A tryptophan sits on a strand at this site, with leucines and aspartates for neighbours. It belongs to our target, a bacterial glyoxalase/bleomycin resistance protein/dioxygenase, and we approach it with a helical minibinder of 80 residues.

Here is the target: MKPTFPAAVPEIPVRDIQAAAAYYQNHFGFTLDWLATDLGLAGISKGQCRLFLADADFRQHYGTAGPVLTWLNLDSNDEVDALYRSWRASEARLLCAPESKPWGLHEFTAADPDGNLFRVFHDFGTAGRAEAG

And here is our starting design: PTRAERLLFEIARVVVLRAEQREGPNPDPAKVVGTFVRVLNRNEEQLAGIADRVAAIKARLESLSPADALEEIRELARQR

This is the structural model for those sequences.
Amino acid sequence: MKPTFPAAVPEIPVRDIQAAAAYYQNHFGFTLDWLATDLGLAGISKGQCRLFLADADFRQHYGTAGPVLTWLNLDSNDEVDALYRSWRASEARLLCAPESKPWGLHEFTAADPDGNLFRVFHDFGTAGRAEAG
Amino acid sequence: PTRAERLLFEIARVVVLRAEQREGPNPDPAKVVGTFVRVLNRNEEQLAGIADRVAAIKARLESLSPADALEEIRELARQR
């Protein structure tokens, strides 16, 4: 049996590793797994989602560094709404409230201080017949 | 491996990665060892579940030549 791809670990560009790690912990509910400000890098996780935070010094040898958009696929519309409420309560920057789009996604968008985005969604257009259970 | 052990191995990997990124394939061993120990010390809370192992690693690295200590760190970096 050939292995599948492992879960990816996105690298999120930030200006200040320590400030960004604190933001992701306090506002997005991530766990700080390790912090290496000397290296310009930190590891954070929430459930199966693992991210690196990387500053410009770390990234200078890898080319482009832009704000990134990460899609977080949740298991239901209700979970999307629940995460929105949790992030609202923790005062994360929320660009919009959850909305079911004509293309079959129930989604909202949040931002970190460096302009990186999370688009939190559930695809009810292909999974919706099973969700009523 | 436990979560704390995975963190230990990941720290070793990123320390070596960063050293090679900055200095090429033959980074200064003493600088890599110093950085690794500082990162371990900064993350003691996250590594508390293996505090005895971390202490043993730090002591062993101190007892080795810098070149041998770097190779120990690279071996940790190759776990998983």

Nothing here is measured: every structure and every effect on binding is a computed prediction. In each round, a script makes swaps in the best binder so far, which we call the reference.

## Round 1

We begin with I11V, L17V and Q21S on the binder's first helix, and Q46L on its second. The result is predicted to bind more weakly. Neither design can be placed reliably on the target, so we have no contacts to explain why.

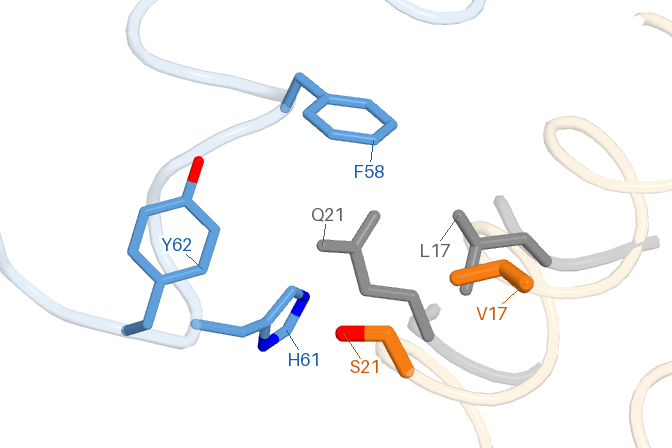
Q21S and L17V, with old side chains in gray, new ones in orange, and target F58, H61 and Y62 in blue. These views use one predicted model apiece and draw its polar contacts as dashes; the discussion ignores those that don't recur across predictions.

## Round 2

Back on the starting design, we try L7N in the first helix. This is expected to be a far stronger binder, and becomes the reference. A defined pose emerges, with N7 resting against target D33 and W34 and hydrogen bonding to the backbone of D33. Leucine's side chain cannot make that bond, so the amide plausibly helps locate the helix.

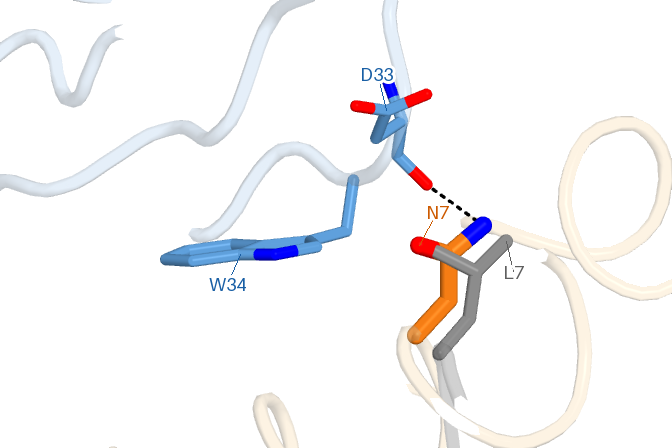
L7N beside target D33 and W34.

## Round 3

Next come I11K, L17V and R22H on the first helix, with R42E on the second. Predicted binding is far weaker. In the reference, I11 touches target W34, L17 touches target F58, and R22 engages target D57 and the backbone of D38. The variant has no dependable pose, and we cannot single out a cause.

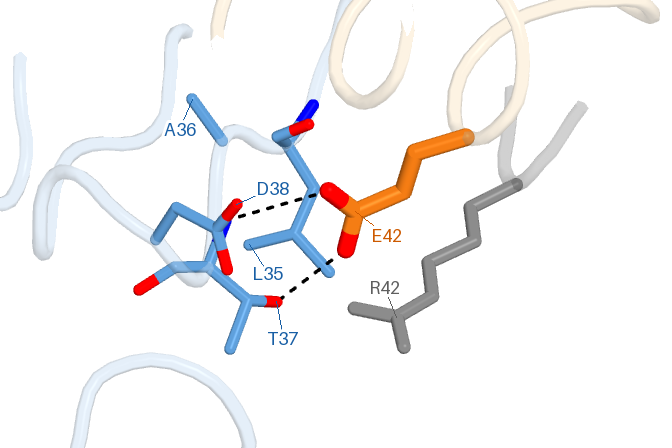
R42E with target L35, A36, T37 and D38.

## Round 4

Now take Q21N, late in the first helix. It is predicted to bind more weakly. Glutamine lies against target H61, while asparagine, one carbon shorter, apparently cannot keep hold. Binder R22 also loses its hydrogen bond to the target's D38 backbone.

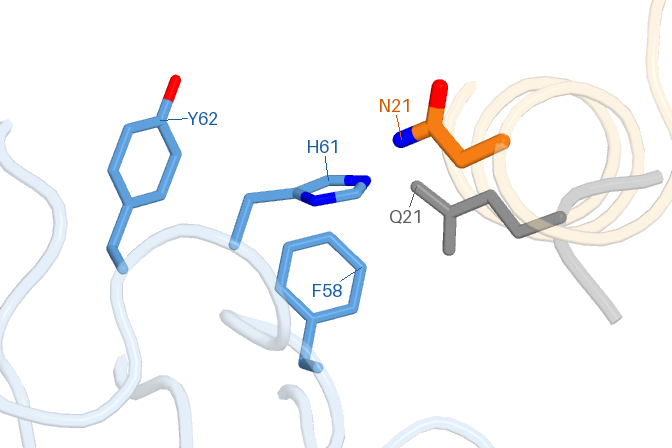
Q21N near target F58, H61 and Y62.

## Round 5

One turn earlier, R18L gives what is expected to be a far weaker binder. Leucine preserves arginine's packing against target L39 and F58, but cannot make its salt bridge to D57 or its hydrogen bond to the L39 backbone. Binder R22 again lets go of target D38. Keeping the packing is apparently not enough.

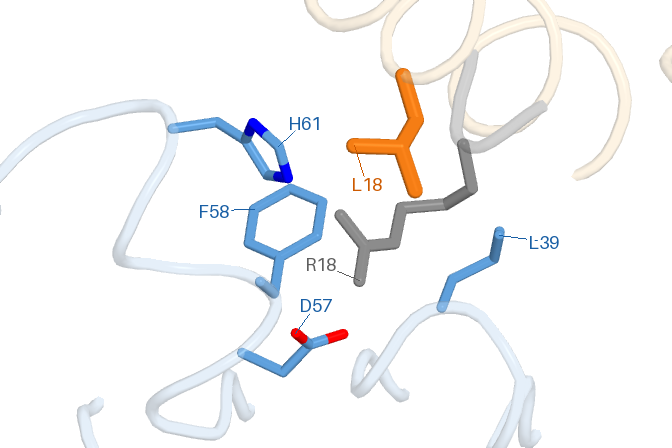
R18L among target L39, D57, F58 and H61.

## Round 6

We combine R3E, R6I and R18W on the first helix with N43S on the second, and the design is predicted to bind far more weakly. R3E gives up a salt bridge to target D33 and a hydrogen bond to target S45, and its negative charge may repel that aspartate. W18 keeps only arginine's packing. I6 removes a like charge beside target R50, while S43 retains the bond to target L35's backbone but stops packing against that residue.

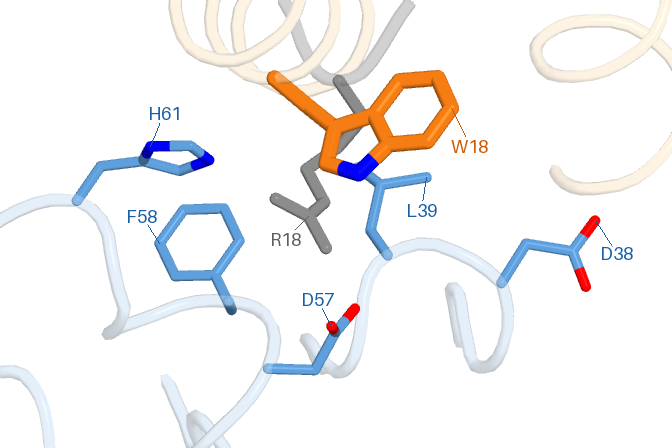
R18W with target D38, L39, D57, F58 and H61.

## Round 7

What about Q21T? We get a binder expected to be weaker. Threonine still touches target H61, so that contact does not explain the drop. As with asparagine here, binder R22 loses its bond to target D38, perhaps reflecting a small shift at this end of the helix.

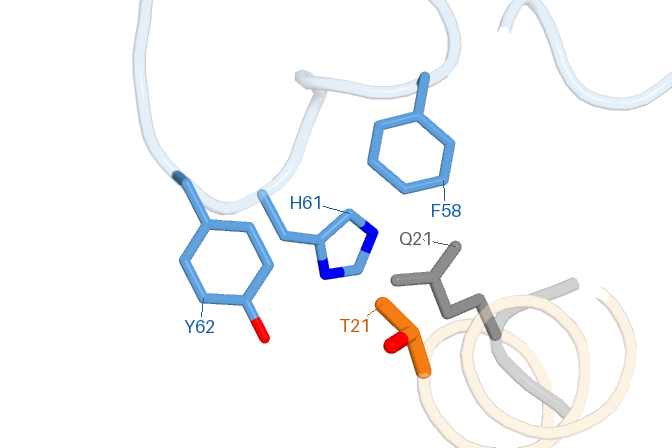
Q21T near target F58, H61 and Y62.

## Round 8

R18T, on its own, is predicted to bind more weakly. Of arginine's contacts, only the packing on target L39 survives, and binder R22 parts from both target D38 and D57. Yet threonine costs less than leucine does, hinting that, once the arginine is gone, a smaller side chain fits better.

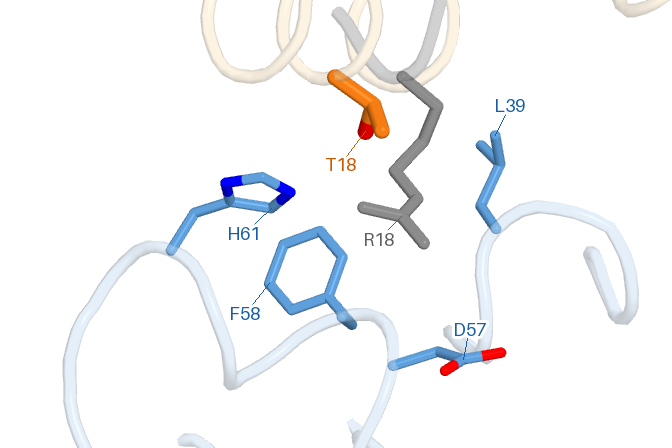
R18T among target L39, D57, F58 and H61.

## Round 9

Here we make I11A, V14W, R22L and Q46Y together. The expected result is a far weaker binder. At position 14, in the first helix, tryptophan reaches target F52 and F58 but gives up valine's contact with L39. Binder L22 touches target H61, and Y46 hydrogen bonds to target Q25, yet positions 18 and 22 both lose their salt bridges to target D57. The new contacts apparently do not repay the losses.

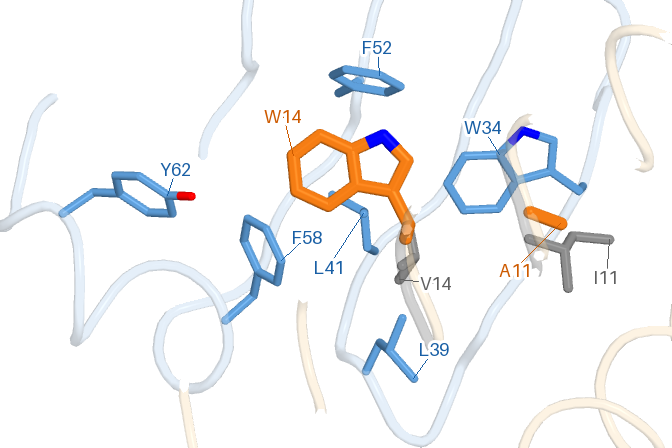
V14W and I11A with target W34, L39, L41, F52, F58 and Y62.

## Round 10

With N7I, I11A, Q21T and, on the second helix, V39I, the design is predicted to bind far more weakly. I7 still lies against target D33 and W34 but lacks the backbone hydrogen bond, and A11 loses touch with W34. I39 gains packing on target A36 and L39. The result fits a need for asparagine at position 7, although this round does not isolate it.

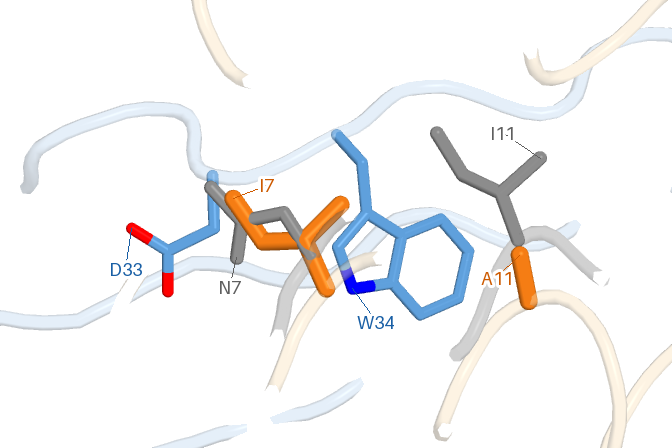
N7I and I11A beside target D33 and W34.

## Round 11

Along the first helix we try R3K, R6K, E10T and V14L. Modelled binding is much weaker, and the pose becomes uncertain. In the reference, E10 hydrogen bonds to target W34 and pairs with target R50, while V14 nestles among target W34, L39 and L41. Threonine has neither glutamate's charge nor its reach, though any of the swaps could contribute.

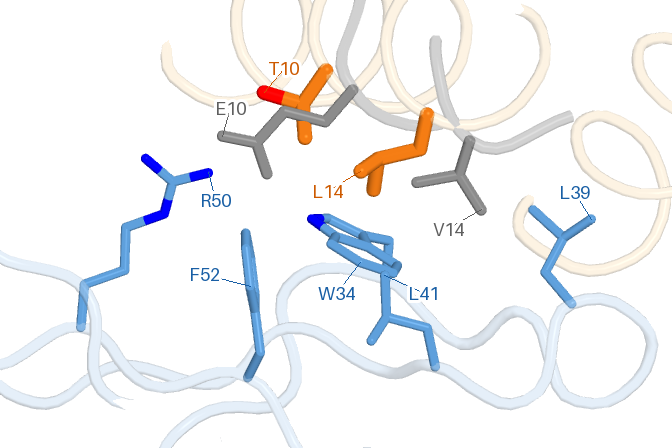
V14L and E10T with target W34, L39, L41, R50 and F52.

## Round 12

R18T returns with Q21M, plus R53E and I73V on the third and fourth helices. This binder is expected to be weaker. T18 again holds only target L39, and position 21 trades target H61 for F58. Positions 53 and 73 make no lasting contact before or after, and the outcome resembles R18T alone.

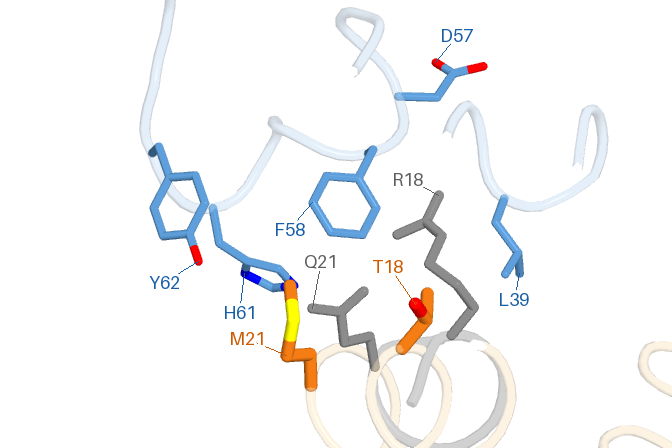
R18T and Q21M with target L39, D57, F58, H61 and Y62.

## Round 13

Now V14T and R22Y join R38A and R42Q on the second helix. Predicted binding is about the same, so the reference stays. T14 loses target L39, A38 loses a salt bridge to target D38, and Y22 meets target D57 with a hydrogen bond instead of a salt bridge. Meanwhile Q42, where arginine has no stable partner, hydrogen bonds to both the backbone and side chain of target T37. Gains and losses may cancel.

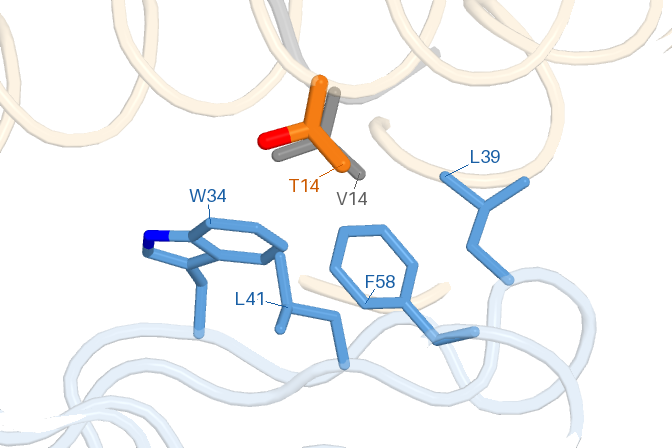
V14T among target W34, L39, L41 and F58.

## Round 14

The combination of R3Q, L17F, R18T and I73V is predicted to bind about as tightly as the reference, and is not kept. Q3 only grazes target D33, T18 sheds arginine's polar contacts, and F17 touches target F58 as leucine does. Since R18T alone is unfavourable, something presumably compensates, but the contacts do not show what.

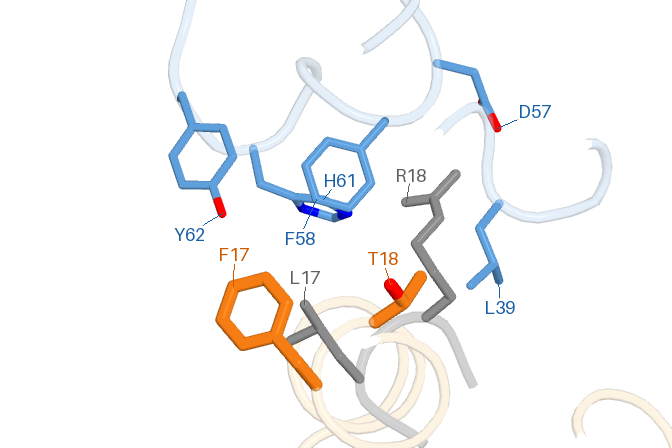
R18T and L17F with target L39, D57, F58, H61 and Y62.

## Round 15

On the second helix, V39A yields a binder expected to be weaker. Valine only brushes target L35 and A36, and alanine loses even that. Next door, binder R38 loses its salt bridge to target D38, so a lightly touching residue may still support its neighbour.

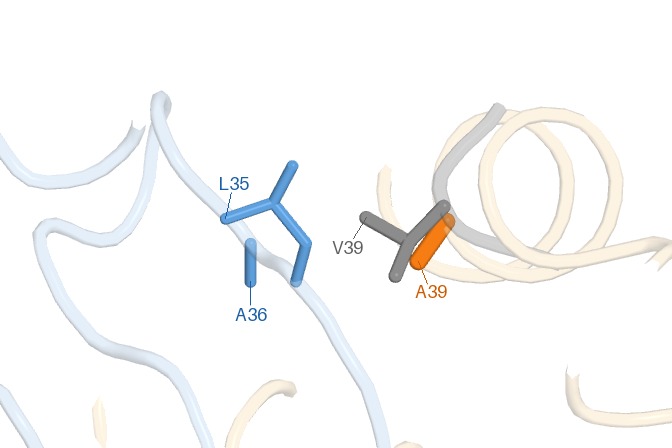
V39A beside target L35 and A36.

## Round 16

We pair R18A with T35I, V39T and R42Q on the second helix. This design is predicted to bind more tightly, and becomes the reference. Q42 again bonds to target T37 and also lies against L35. T39 settles onto target A36, while I35 merely skims target D38 and L39.

A18 keeps only the packing on target L39, and binder R22 moves its backbone bond from target D38 to L39. The second helix's gains may outweigh the loss of R18, but no swap earns the credit alone.

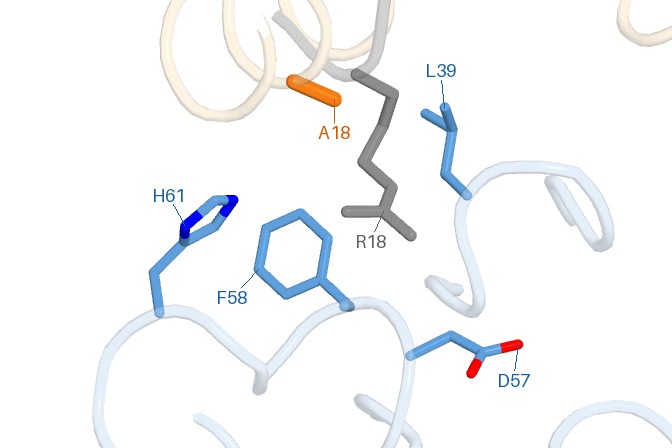
R18A among target L39, D57, F58 and H61.

## Round 17

From this reference, E75A in the fourth helix leaves predicted binding essentially unchanged, and is not adopted. Neither side chain engages the target. Binder R22 loses its bond to target L39, at no evident cost.

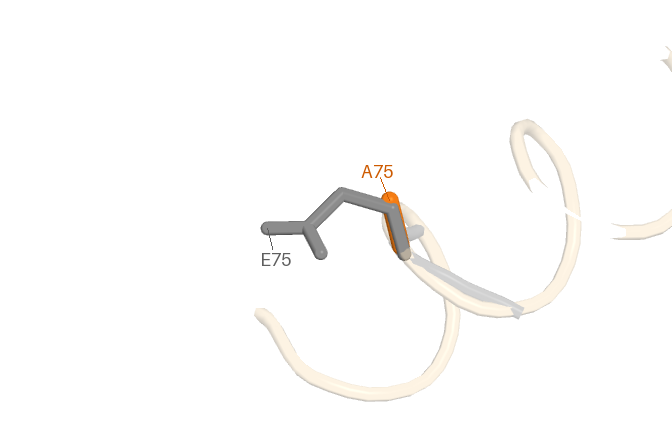
E75A, with no target residue near enough to draw.

## Round 18

Consider R3L, Q21L, I35R and Q46M. Together they are expected to make a far weaker binder. L3 forfeits the salt bridge to target D33, and position 46 leaves that same aspartate for target L32. L21 finds target Y62 and R35 remains marginal, while binder V14 and R22 both lose target L39. Loosening at both D33 and L39 could explain the drop.

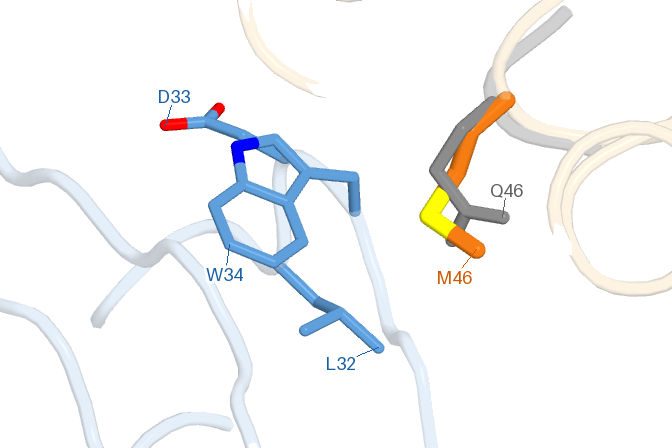
Q46M beside target L32, D33 and W34.

## Round 19

S63A, in the third helix, is predicted to bind much as the reference does. Neither serine nor alanine has a lasting target contact, and the reference stands.

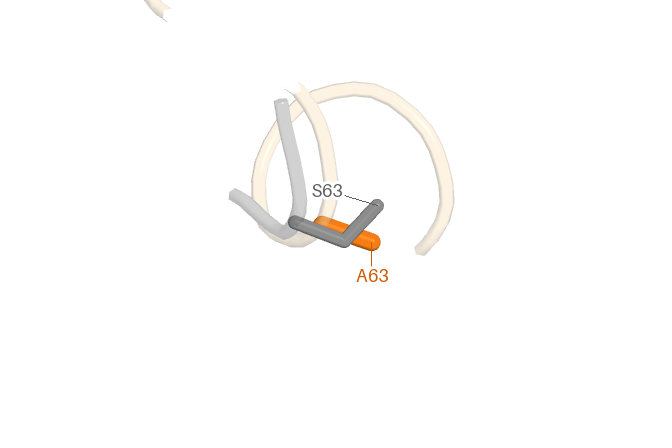
S63A, with no target residue close enough to show.

## What this target wants

The best design overall comes from round 16 and carries L7N, R18A, T35I, V39T and R42Q. It is predicted to bind far more tightly than the start, with a confidently modelled interface.

Here is its sequence: PTRAERNLFEIARVVVLAAEQREGPNPDPAKVVGIFVRTLNQNEEQLAGIADRVAAIKARLESLSPADALEEIRELARQR

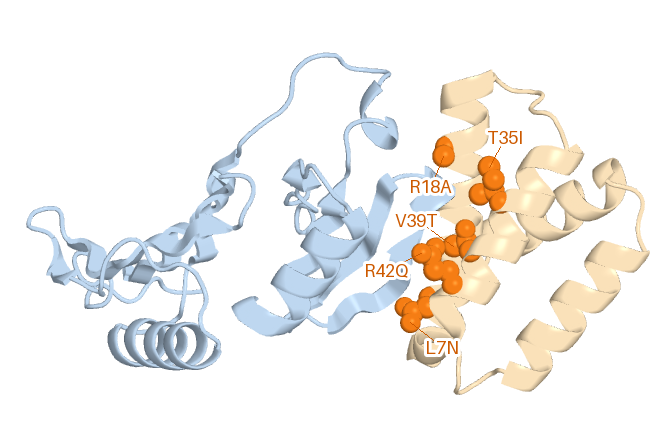
The final complex, with the target pale blue, the binder pale orange, and side chains that differ from the start as orange spheres.

The predictions favour a binder that surrounds target W34 and hydrogen bonds to the nearby backbone. Asparagine at binder position 7, bonding to target D33, has the clearest evidence. Two more binder amides follow the pattern, N43 at target L35 and Q42 at target T37, though neither is tested alone. Binder E10 offers an acid to target W34 and R50, while I11 and V14 supply modest hydrophobic packing. Around them, binder arginines 3 and 38 pair with target D33 and D38, Q46 rests on D33, and position 39 seems to suit a small branched side chain better than alanine.

The predictions argue against leucine, and probably isoleucine, at binder position 7, and against shortening Q21 to asparagine or threonine. At position 18 they accept arginine, or alanine alongside the second-helix swaps, but disfavour bulky hydrophobic residues. More broadly, designs that trade this interface's hydrogen bonds and salt bridges for hydrophobic bulk repeatedly fare poorly in the predictions.